# An antibody Fv against a DUF2958 domain-containing protein

The Fv covers a surface of strands, helices and loops on its target, a DUF2958 domain-containing protein from Pseudomonadota. Aromatic and aliphatic side chains lie there among many glutamates, aspartates and asparagines. All structures and binding effects described here are computed predictions, not measurements.

Target sequence: MLLLTKEILKKLPPIYTNCEKENNQIKVIVKFFLPGSSASWYATEYDPVEKLFFGFANLGDDEMAELGYFSLEELKSIRHPSISSLKVERDKFWNSNTSLDDVINFRKR

Starting Fv: VH: EVQLQQSGAELVKPGASVKLSCTASGFTSSSEIIHWVKQRPEQGLEWIGRIILSSSLTKYDPKFQGKATITADTSSNAAYLQLSSLTSEDTAVYFCARFRYLFKYWGQGTLVTVSS VL: DIVLTQSPASLAVSLGQRATISCRASESENPVFVNMVHWYQQKPGQPPKLLIYRTSKLASGIPTRFSGSGSRTDFTLTINPVEADDVATYYCQQNYFVLVAFGGGTKLEIK

Predicted starting complex, target first:
């Protein structure tokens, strides 16, 4: 599983788990990125039945970055527009204790 | 309890500007995201834009670029909507709403009436 | 651009009957977004209130006579049975990567 491991799946809480938490109390469990680009997807929560993440997506323009949903299947379908062999990857060195506040404020990328 | 408190109703003349406020309480986070929504009489909800309070980064619906300016004051945990060059088309109720997953928390709305 | 088209614009239903409200989303050119809608109820002089989130999930405190269904571009809010307290305008709403979209609204009245 290139994007999800059993370890990551165990760490990802269900969507809505962080409903009452402050952003500095919310952990970004996993980061996905498209090599050869600035596009990154930061997941805080996951629904395994619907294969749906919630988190912060930054497709290369900080002003357009947004909290939202993105599906596992959509991530798997993405290819670099110029180099079609490049696919979305999981950041294997991502610190799962990174706060959502740090990501939204661009203190961590 | 999460609350969004909006400023009071405004009666303004065409061509003027107005600045509406939305103050969040029950939050301590600096990275809350506040959205503004317009509702004209007999019309539906129109998304204006949003601001990330801590960074003041804004995003607007293209229809409101040049009309609306969203700002923030992190010390008071407030967002502001400024509307410029007012016309009768700007007569509406303006809501602020806090986004996470969806719009669960809404302000009470501020009526702006543009009257010649 | 997302366009959400609600139908009908208004609906009159007898007490105890079923009301069905439709919301159709325009197709997205960007494949990274998931098509889903949220449903809100708005009574005059009040802000919108969340009813249904993520197409079919009932919000806290909302009666089970409200339900949602649909997929891709076609979504439905069902009220069964309709009660007097349900007189309101109903909106669908979708987040699309860059923009937020609301449907045009459906006014529900009692016959």
């Amino acid at each position: 599983m290139l994007l999800l491991t059993k370890e990551i799946l165990k760490k990802l809480p269900p969507i809505y788990t962080n409903c009452e938490k402050e952003n500095n109390q919310i952990k970004v469990i996993v980061k996905f990125f498209l090599p050869g680009s600035s596009a990154s997807w930061y997941a805080t929560e996951y629904d395994p039945v619907e294969k749906l993440f919630f988190g912060f997506a930054n497709l290369g323009d900080d002003e357009m970055a947004e909290l939202g949903y993105f599906s596992l299947e959509e991530l798997k379908s993405i290819r670099h527009p110029s180099i079609s062999s490049l696919k979305v990857e999981r950041d294997k060195f991502w610190n799962s204790n990174t706060s959502l506040d740090d990501v939204i404020n661009f203190r961590k990328r | 309890e999460v609350q969004l408190q909006q400023s009071g109703a405004e009666l303004v003349k065409p061509g003027a500007s107005v600045k509406l406020s939305c103050t969040a309480s029950g939050f301590t986070s600096s990275s809350e995201i506040i959205h503004w929504v317009k509702q004209r009489p007999e019309q539906g909800l129109e998304w204006i834009g949003r601001i990330i309070l801590s960074s003041s980064l804004t995003k607007y619906d293209p229809k409101f670029q040049g009309k609306a300016t969203i700002t923030a004051d992190t010390s008071s945990n407030a967002a502001y909507l400024q509307l410029s060059s007012l016309t009768s088309e700007d007569t509406a109720v303006y809501f602020c709403a806090r986004f996470r997953y969806l719009f669960k928390y809404w302000g009470q709305g501020t009526l702006v009436t543009v009257s010649s | 651009d997302i366009v959400l088209t609600q139908s009908p614009a208004s609906l009159a239903v007898s007490l105890g009957q079923r009301a069905t409200i439709s919301c159709r989303a325009s197709e997205s050119e960007n494949p990274v977004f998931v098509n889903m809608v949220h449903w809100y109820q708005q009574k005059p002089g009040q802000p919108p209130k969340l009813l249904i989130y993520r197409t079919s999930k009932l919000a806290s405190g909302i009666p089970t006579r409200f339900s949602g269904s649909g997929s891709r571009t076609d979504f439905t809010l069902t009220i069964n049975p309709v009660e007097a307290d349900d007189v309101a305008t109903y909106y669908c709403q979708q987040n699309y990567f860059v923009l937020v979209a609301f449907g045009g609204g459906t006014k529900l009245e009692i016959k």

Numbering is sequential along each chain and follows no antibody scheme. Each step makes a substitution in the parent, the best design so far.

## 1. Heavy-chain Phe99Gln

With Phe99Gln in CDR-H3, predicted affinity falls. The phenylalanine rests on target Leu67, whereas the variant cannot be placed reliably. A polar amide is probably a poor partner for that leucine, and the starting design remains the parent.

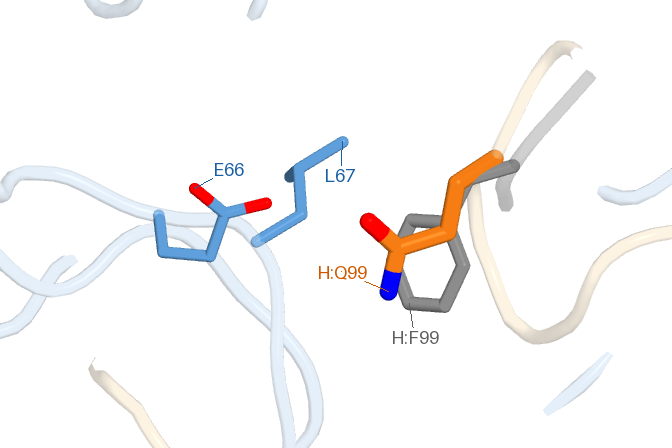
Heavy-chain Phe99Gln, with the old side chain gray, the new one orange, and target Glu66 and Leu67 blue. These views use one predicted model apiece and draw its polar contacts as dashes; the text goes by what most predictions agree on, which may be fewer bonds.

## 2. Heavy-chain Ser29Leu

Predicted affinity falls when Ser29 in CDR-H1 becomes leucine. The serine's backbone hydrogen-bonds to target Glu22, and the variant's binding geometry is uncertain. Leucine could make the same backbone bond, so its nonpolar bulk may be the difficulty in this polar region. Serine stays.

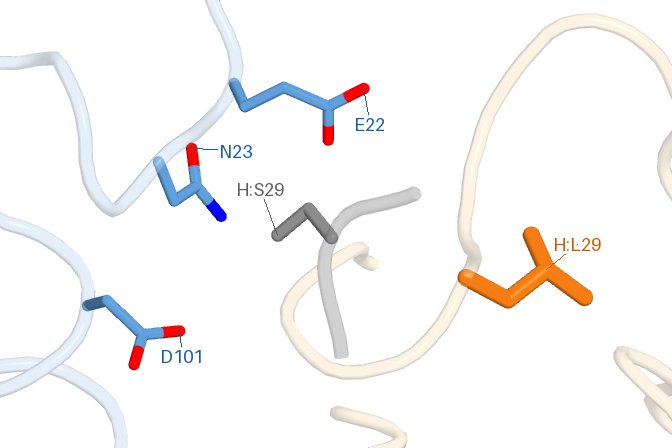
Heavy-chain Ser29Leu beside target Glu22, Asn23 and Asp101.

## 3. Heavy-chain Tyr101Leu

Tyr101Leu in CDR-H3 brings a steep fall in predicted affinity. The tyrosine lies against target Tyr16, Cys19, Glu45 and Phe54 and hydrogen-bonds to Glu45. No dependable arrangement emerges for the variant, which is dropped. Losing both the flat ring and the hydroxyl is the likely cause.

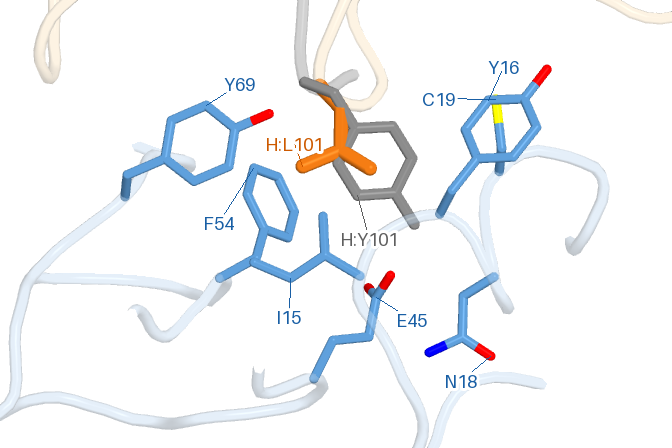
Heavy-chain Tyr101Leu among target Tyr16, Cys19, Glu45 and Phe54.

## 4. Light-chain Arg54Ile

Arg54Ile in CDR-L2 leaves predicted affinity about level. Isoleucine keeps the packing against target Ile15 and Tyr69 but gives up salt bridges to Asp47 and Glu50. New contacts may compensate: light-chain Lys57 pairs with target Asp47, and heavy-chain Tyr105 hydrogen-bonds to target Glu20. The parent keeps arginine.

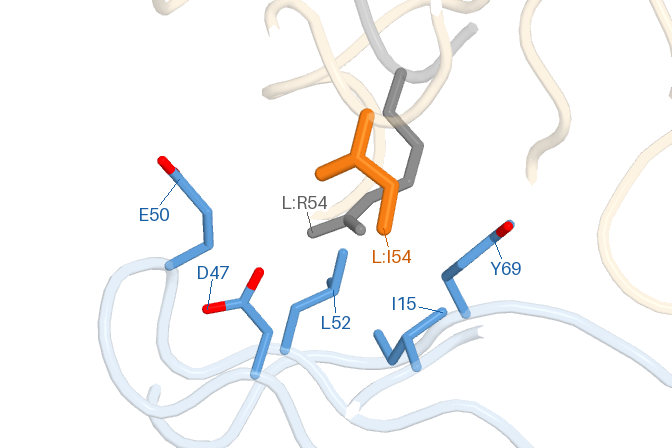
Light-chain Arg54Ile with target Ile15, Asp47, Glu50 and Tyr69.

## 5. Heavy-chain Arg100Ser

Predicted affinity falls sharply with Arg100Ser in CDR-H3. Arginine hydrogen-bonds to target Asn23 and to the backbone of Asn18 and Lys21, while leaning on Phe54. Serine is presumably too short to span these partners, although the variant's placement is unresolved. Arginine is retained.

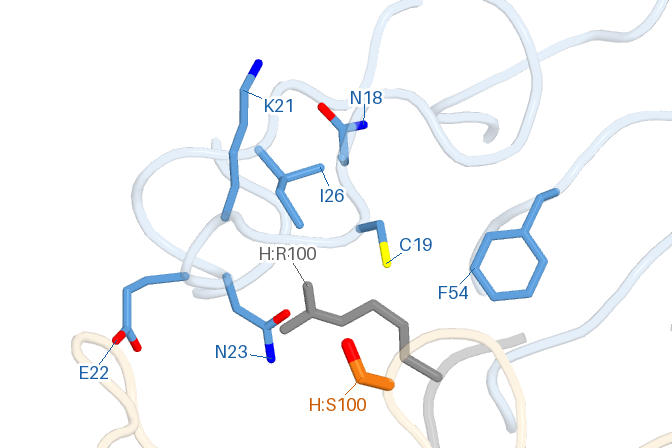
Heavy-chain Arg100Ser with target Asn18, Lys21, Asn23 and Phe54.

## 6. Light-chain Val32Trp

With Val32Trp in CDR-L1, predicted affinity rises sharply. Valine only grazes target Glu74, whereas tryptophan lies along the helical residues Glu73, Glu74 and Ser77 and hydrogen-bonds to Ser77. The indole offers both a broad face and a hydrogen-bond donor, which apparently outweigh the loss of the salt bridge between heavy-chain Lys59 and target Glu66. This variant becomes the parent.

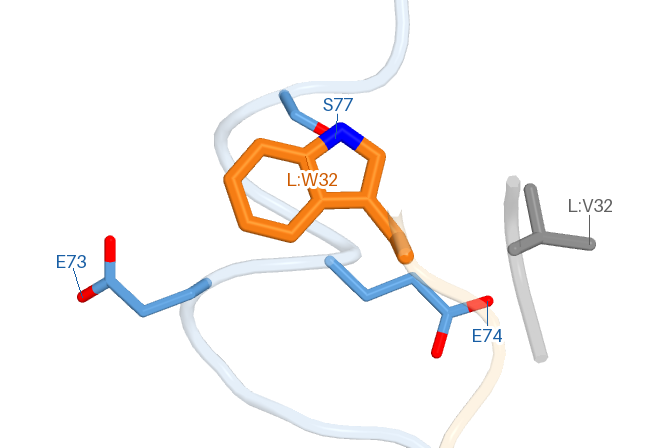
Light-chain Val32Trp beside target Glu73, Glu74 and Ser77.

## 7. Heavy-chain Phe99His

Phe99His makes predicted affinity fall steeply. In this parent the phenylalanine contacts target Glu66 and Leu67, while the histidine variant has no well-defined fit. Histidine is also aromatic but is smaller and more polar, suggesting that a ring alone is insufficient. The substitution is discarded.

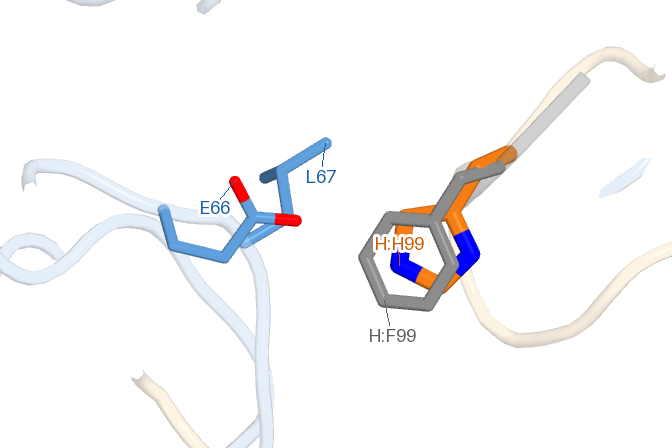
Heavy-chain Phe99His near target Glu66 and Leu67.

## 8. Heavy-chain Tyr101Gln

A large fall in predicted affinity follows Tyr101Gln. The tyrosine nestles among target Ile15, Tyr16, Cys19, Glu45 and Phe54, still hydrogen-bonded to Glu45, but the variant's contacts are uncertain. Glutamine can form hydrogen bonds yet, like leucine, probably cannot replace the ring's packing. Tyrosine stays.

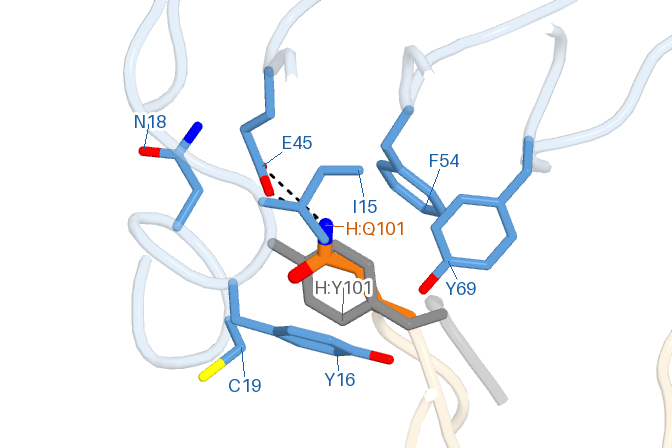
Heavy-chain Tyr101Gln among target Ile15, Tyr16, Cys19, Glu45 and Phe54.

## 9. Heavy-chain Ser31Gln

When Ser31 in CDR-H1 becomes glutamine, predicted affinity falls far below the parent's. Serine hydrogen-bonds to target Asn23 through backbone and side chain, bonds to Asp101, and sits against Asp101 and Ile104. The variant cannot be positioned with confidence, perhaps because a longer side chain crowds this compact network. It is set aside.

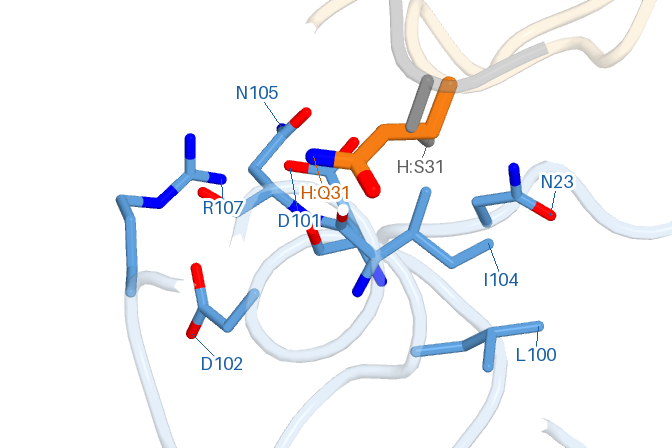
Heavy-chain Ser31Gln with target Asn23, Asp101 and Ile104.

## 10. Light-chain Phe97Ile

Predicted affinity falls with Phe97Ile in CDR-L3. Isoleucine preserves the contact with target Ala57 and adds Leu59. Heavy-chain Lys59 also regains its bridge to target Glu66, and light-chain Met36 meets target Leu52. However, neighbouring light-chain Val98 loses its packing against target Met64 and Glu66, which may outweigh these gains. The parent is unchanged.

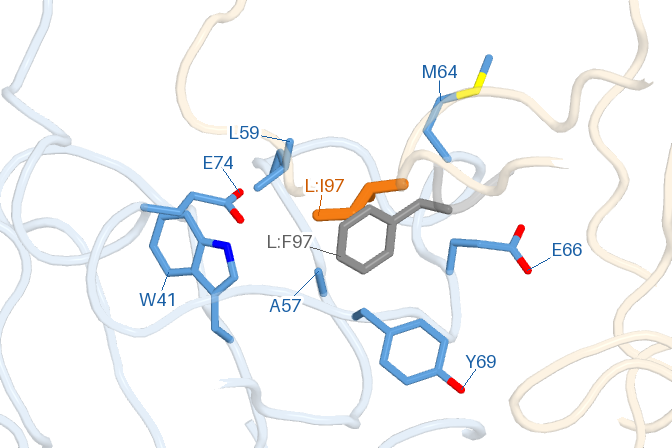
Light-chain Phe97Ile near target Ala57, Leu59, Met64 and Glu66.

## 11. Heavy-chain Phe27Asp

Phe27Asp in CDR-H1 produces a sharp fall in predicted affinity. The phenylalanine only brushes target Glu22 and the variant has no reliable placement, so contacts do not explain the size of the loss. Aspartate might repel the glutamate, or the ring might support the loop's shape. Phenylalanine is kept.

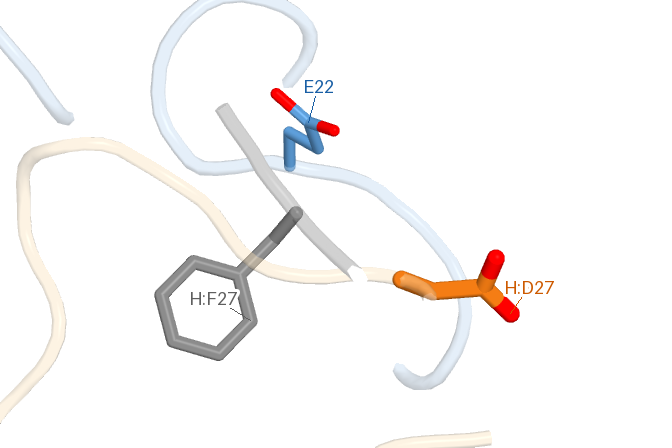
Heavy-chain Phe27Asp beside target Glu22.

## 12. Light-chain Val34Asn

With Val34Asn in CDR-L1, predicted affinity falls steeply. Valine's nonpolar contact with target Leu52 gives way to a hydrogen bond from the asparagine's backbone to target Glu74. Light-chain Met36 now reaches that leucine, but neither addition seems to make up for the valine, which stays.

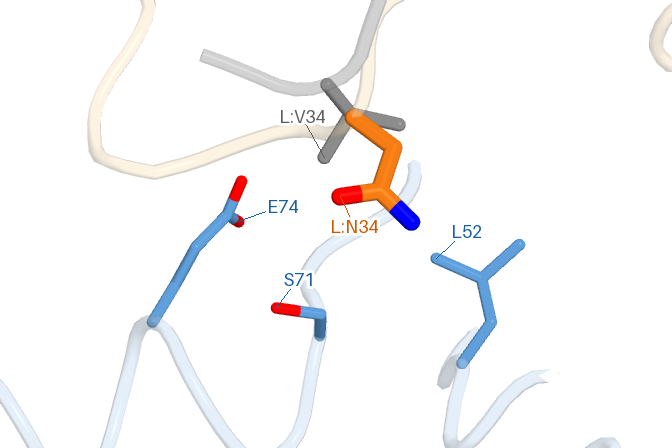
Light-chain Val34Asn with target Leu52, Ser71 and Glu74.

## 13. Heavy-chain Phe99Ser

Predicted affinity falls a long way with Phe99Ser. The ring that covers target Glu66 and Leu67 is removed, and no trustworthy binding geometry remains. Glutamine, histidine and serine all fare worse here, which points to a need for a large hydrophobic side chain. The parent stands.

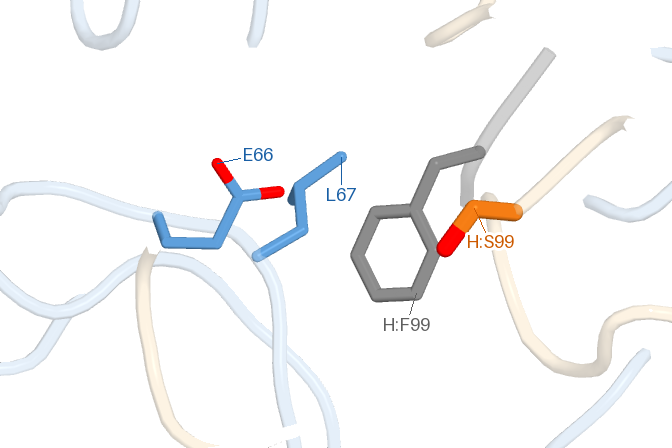
Heavy-chain Phe99Ser near target Glu66 and Leu67.

## 14. Heavy-chain Leu57Lys

On substituting lysine for Leu57 in CDR-H2, predicted affinity falls. Both residues lie against target Asp62, Glu63 and Phe106, and lysine adds a salt bridge to Glu63, so the contacts alone do not account for the result. The bridge may not repay the cost of stripping water from the charges. Leucine is retained.

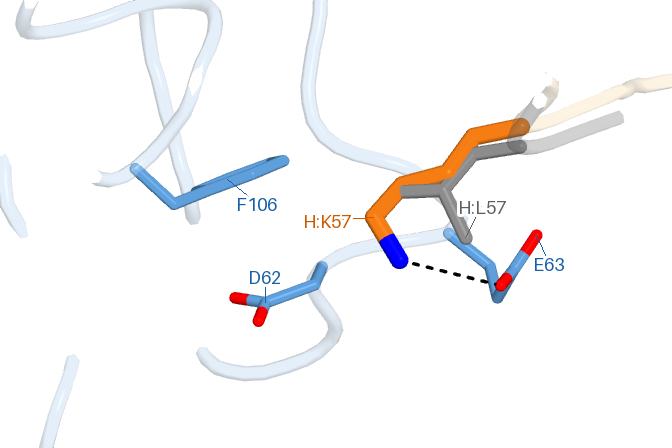
Heavy-chain Leu57Lys with target Asp62, Glu63 and Phe106.

## 15. Heavy-chain Ile33Phe

Predicted affinity rises with Ile33Phe in CDR-H1. Isoleucine touches target Leu67, while phenylalanine also reaches Phe56, Glu66 and Ile104. The larger ring probably fills spare room over this mostly hydrophobic patch. Light-chain Phe97 gains a contact with target Tyr69 as well, and the variant becomes the parent.

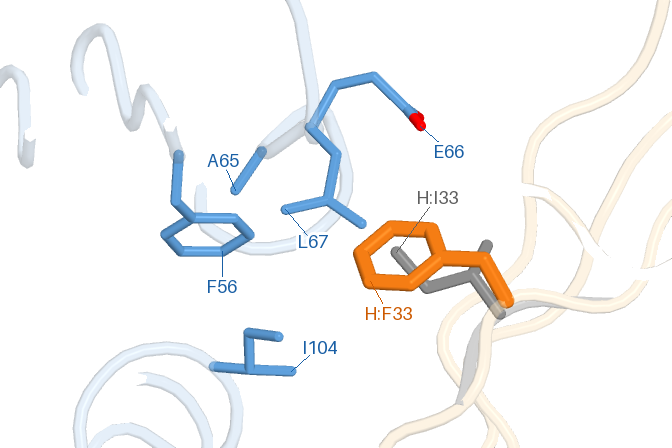
Heavy-chain Ile33Phe among target Phe56, Glu66, Leu67 and Ile104.

## 16. Light-chain Ser60Lys

After Ser60Lys in CDR-L2, predicted affinity is essentially unchanged. Neither residue makes lasting contact with the target, so the added charge apparently finds no partner. Elsewhere, light-chain Trp32 picks up target Glu73 while light-chain Val98 loses target Met64. The substitution is not carried forward.

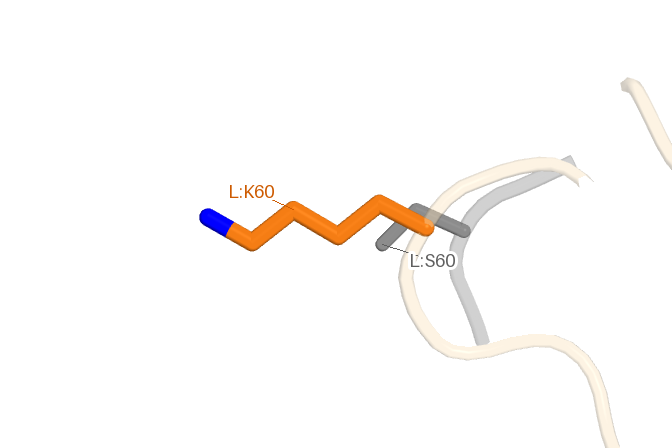
Light-chain Ser60Lys, with no target residue near enough to be drawn.

## 17. Heavy-chain Ser29Asn

Predicted affinity holds about steady with Ser29Asn. Asparagine keeps the backbone hydrogen bond to target Glu22 and the bond that serine now makes to Asp101, and adds packing against Glu22. Unlike leucine, it preserves the position's polarity, which may be why it is tolerated.

Other shifts appear to cancel. The backbone of heavy-chain Tyr101 bonds to target Tyr69 and light-chain Met36 meets target Leu52, while light-chain Tyr53 and Phe97 lose target Tyr16 and Phe70, respectively. The parent keeps serine.

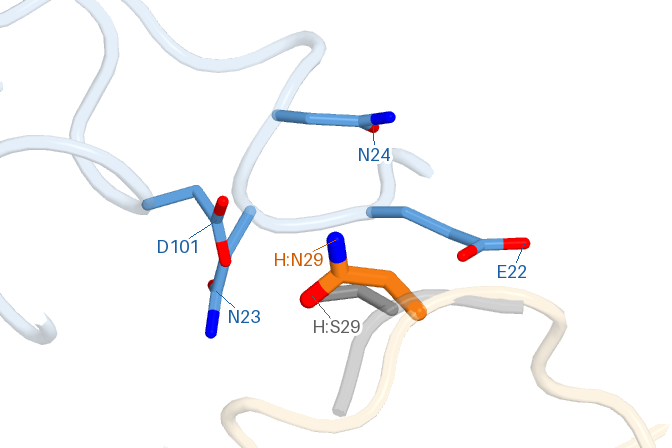
Heavy-chain Ser29Asn beside target Glu22, Asn23 and Asp101.

## 18. Heavy-chain Arg100Asp

Arg100Asp causes a large fall in predicted affinity. Arginine's hydrogen bonds to target Asn18, Lys21 and Asn23 and its packing against Phe54 disappear, leaving aspartate in faint contact with Cys19. Heavy-chain Phe99 takes up target Phe54, but heavy-chain Tyr101 loses target Ile15, and light-chain Phe97 trades target Gly68 and Tyr69 for Leu59. As with serine, a short side chain seems unable to replace arginine's reach, and negative charge may add repulsion. The variant is dropped.

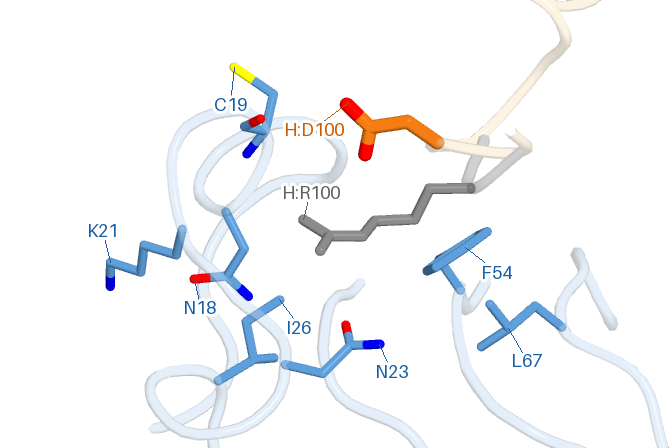
Heavy-chain Arg100Asp with target Asn18, Cys19, Lys21, Asn23 and Phe54.

## The final design

The best design carries light-chain Val32Trp and heavy-chain Ile33Phe. Its predicted affinity is far above that of the starting Fv, and its interface is modelled with confidence.

Final Fv: VH: EVQLQQSGAELVKPGASVKLSCTASGFTSSSEFIHWVKQRPEQGLEWIGRIILSSSLTKYDPKFQGKATITADTSSNAAYLQLSSLTSEDTAVYFCARFRYLFKYWGQGTLVTVSS VL: DIVLTQSPASLAVSLGQRATISCRASESENPWFVNMVHWYQQKPGQPPKLLIYRTSKLASGIPTRFSGSGSRTDFTLTINPVEADDVATYYCQQNYFVLVAFGGGTKLEIK

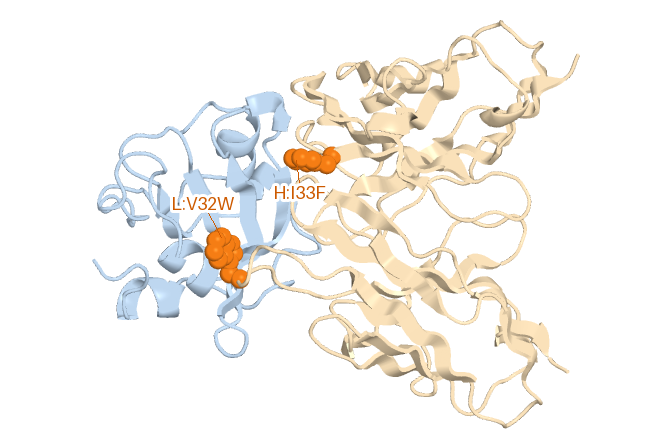
The final complex, with the target pale blue, the binder pale orange, and side chains that differ from the start as orange spheres.

## What this target wants from a binder

The predictions favor an interface built around heavy-chain Phe99, Arg100 and Tyr101. These supply a hydrophobic ring for target Leu67, a long hydrogen-bond donor for the target backbone at Asn18 and Lys21, and a hydroxyl-bearing ring for the target site around Glu45. Large aromatics are favored at light-chain 32 and heavy-chain 33, where they reach surface that smaller aliphatic residues miss.

Around this core, the predictions prefer a small polar residue at heavy-chain 31 and serine or asparagine at heavy-chain 29. They also favor keeping the hydrophobic heavy-chain Phe27 and Leu57 and light-chain Val34 and Phe97.

They argue against shortening the CDR-H3 side chains, making hydrophobic contacts polar, or placing aspartate at heavy-chain 27 or 100. Although the target surface is acidic, neither added lysine raises predicted affinity, and the salt bridges of light-chain Arg54 appear replaceable. The predicted gains here come with broader aromatic packing that leaves the key hydrogen bonds intact.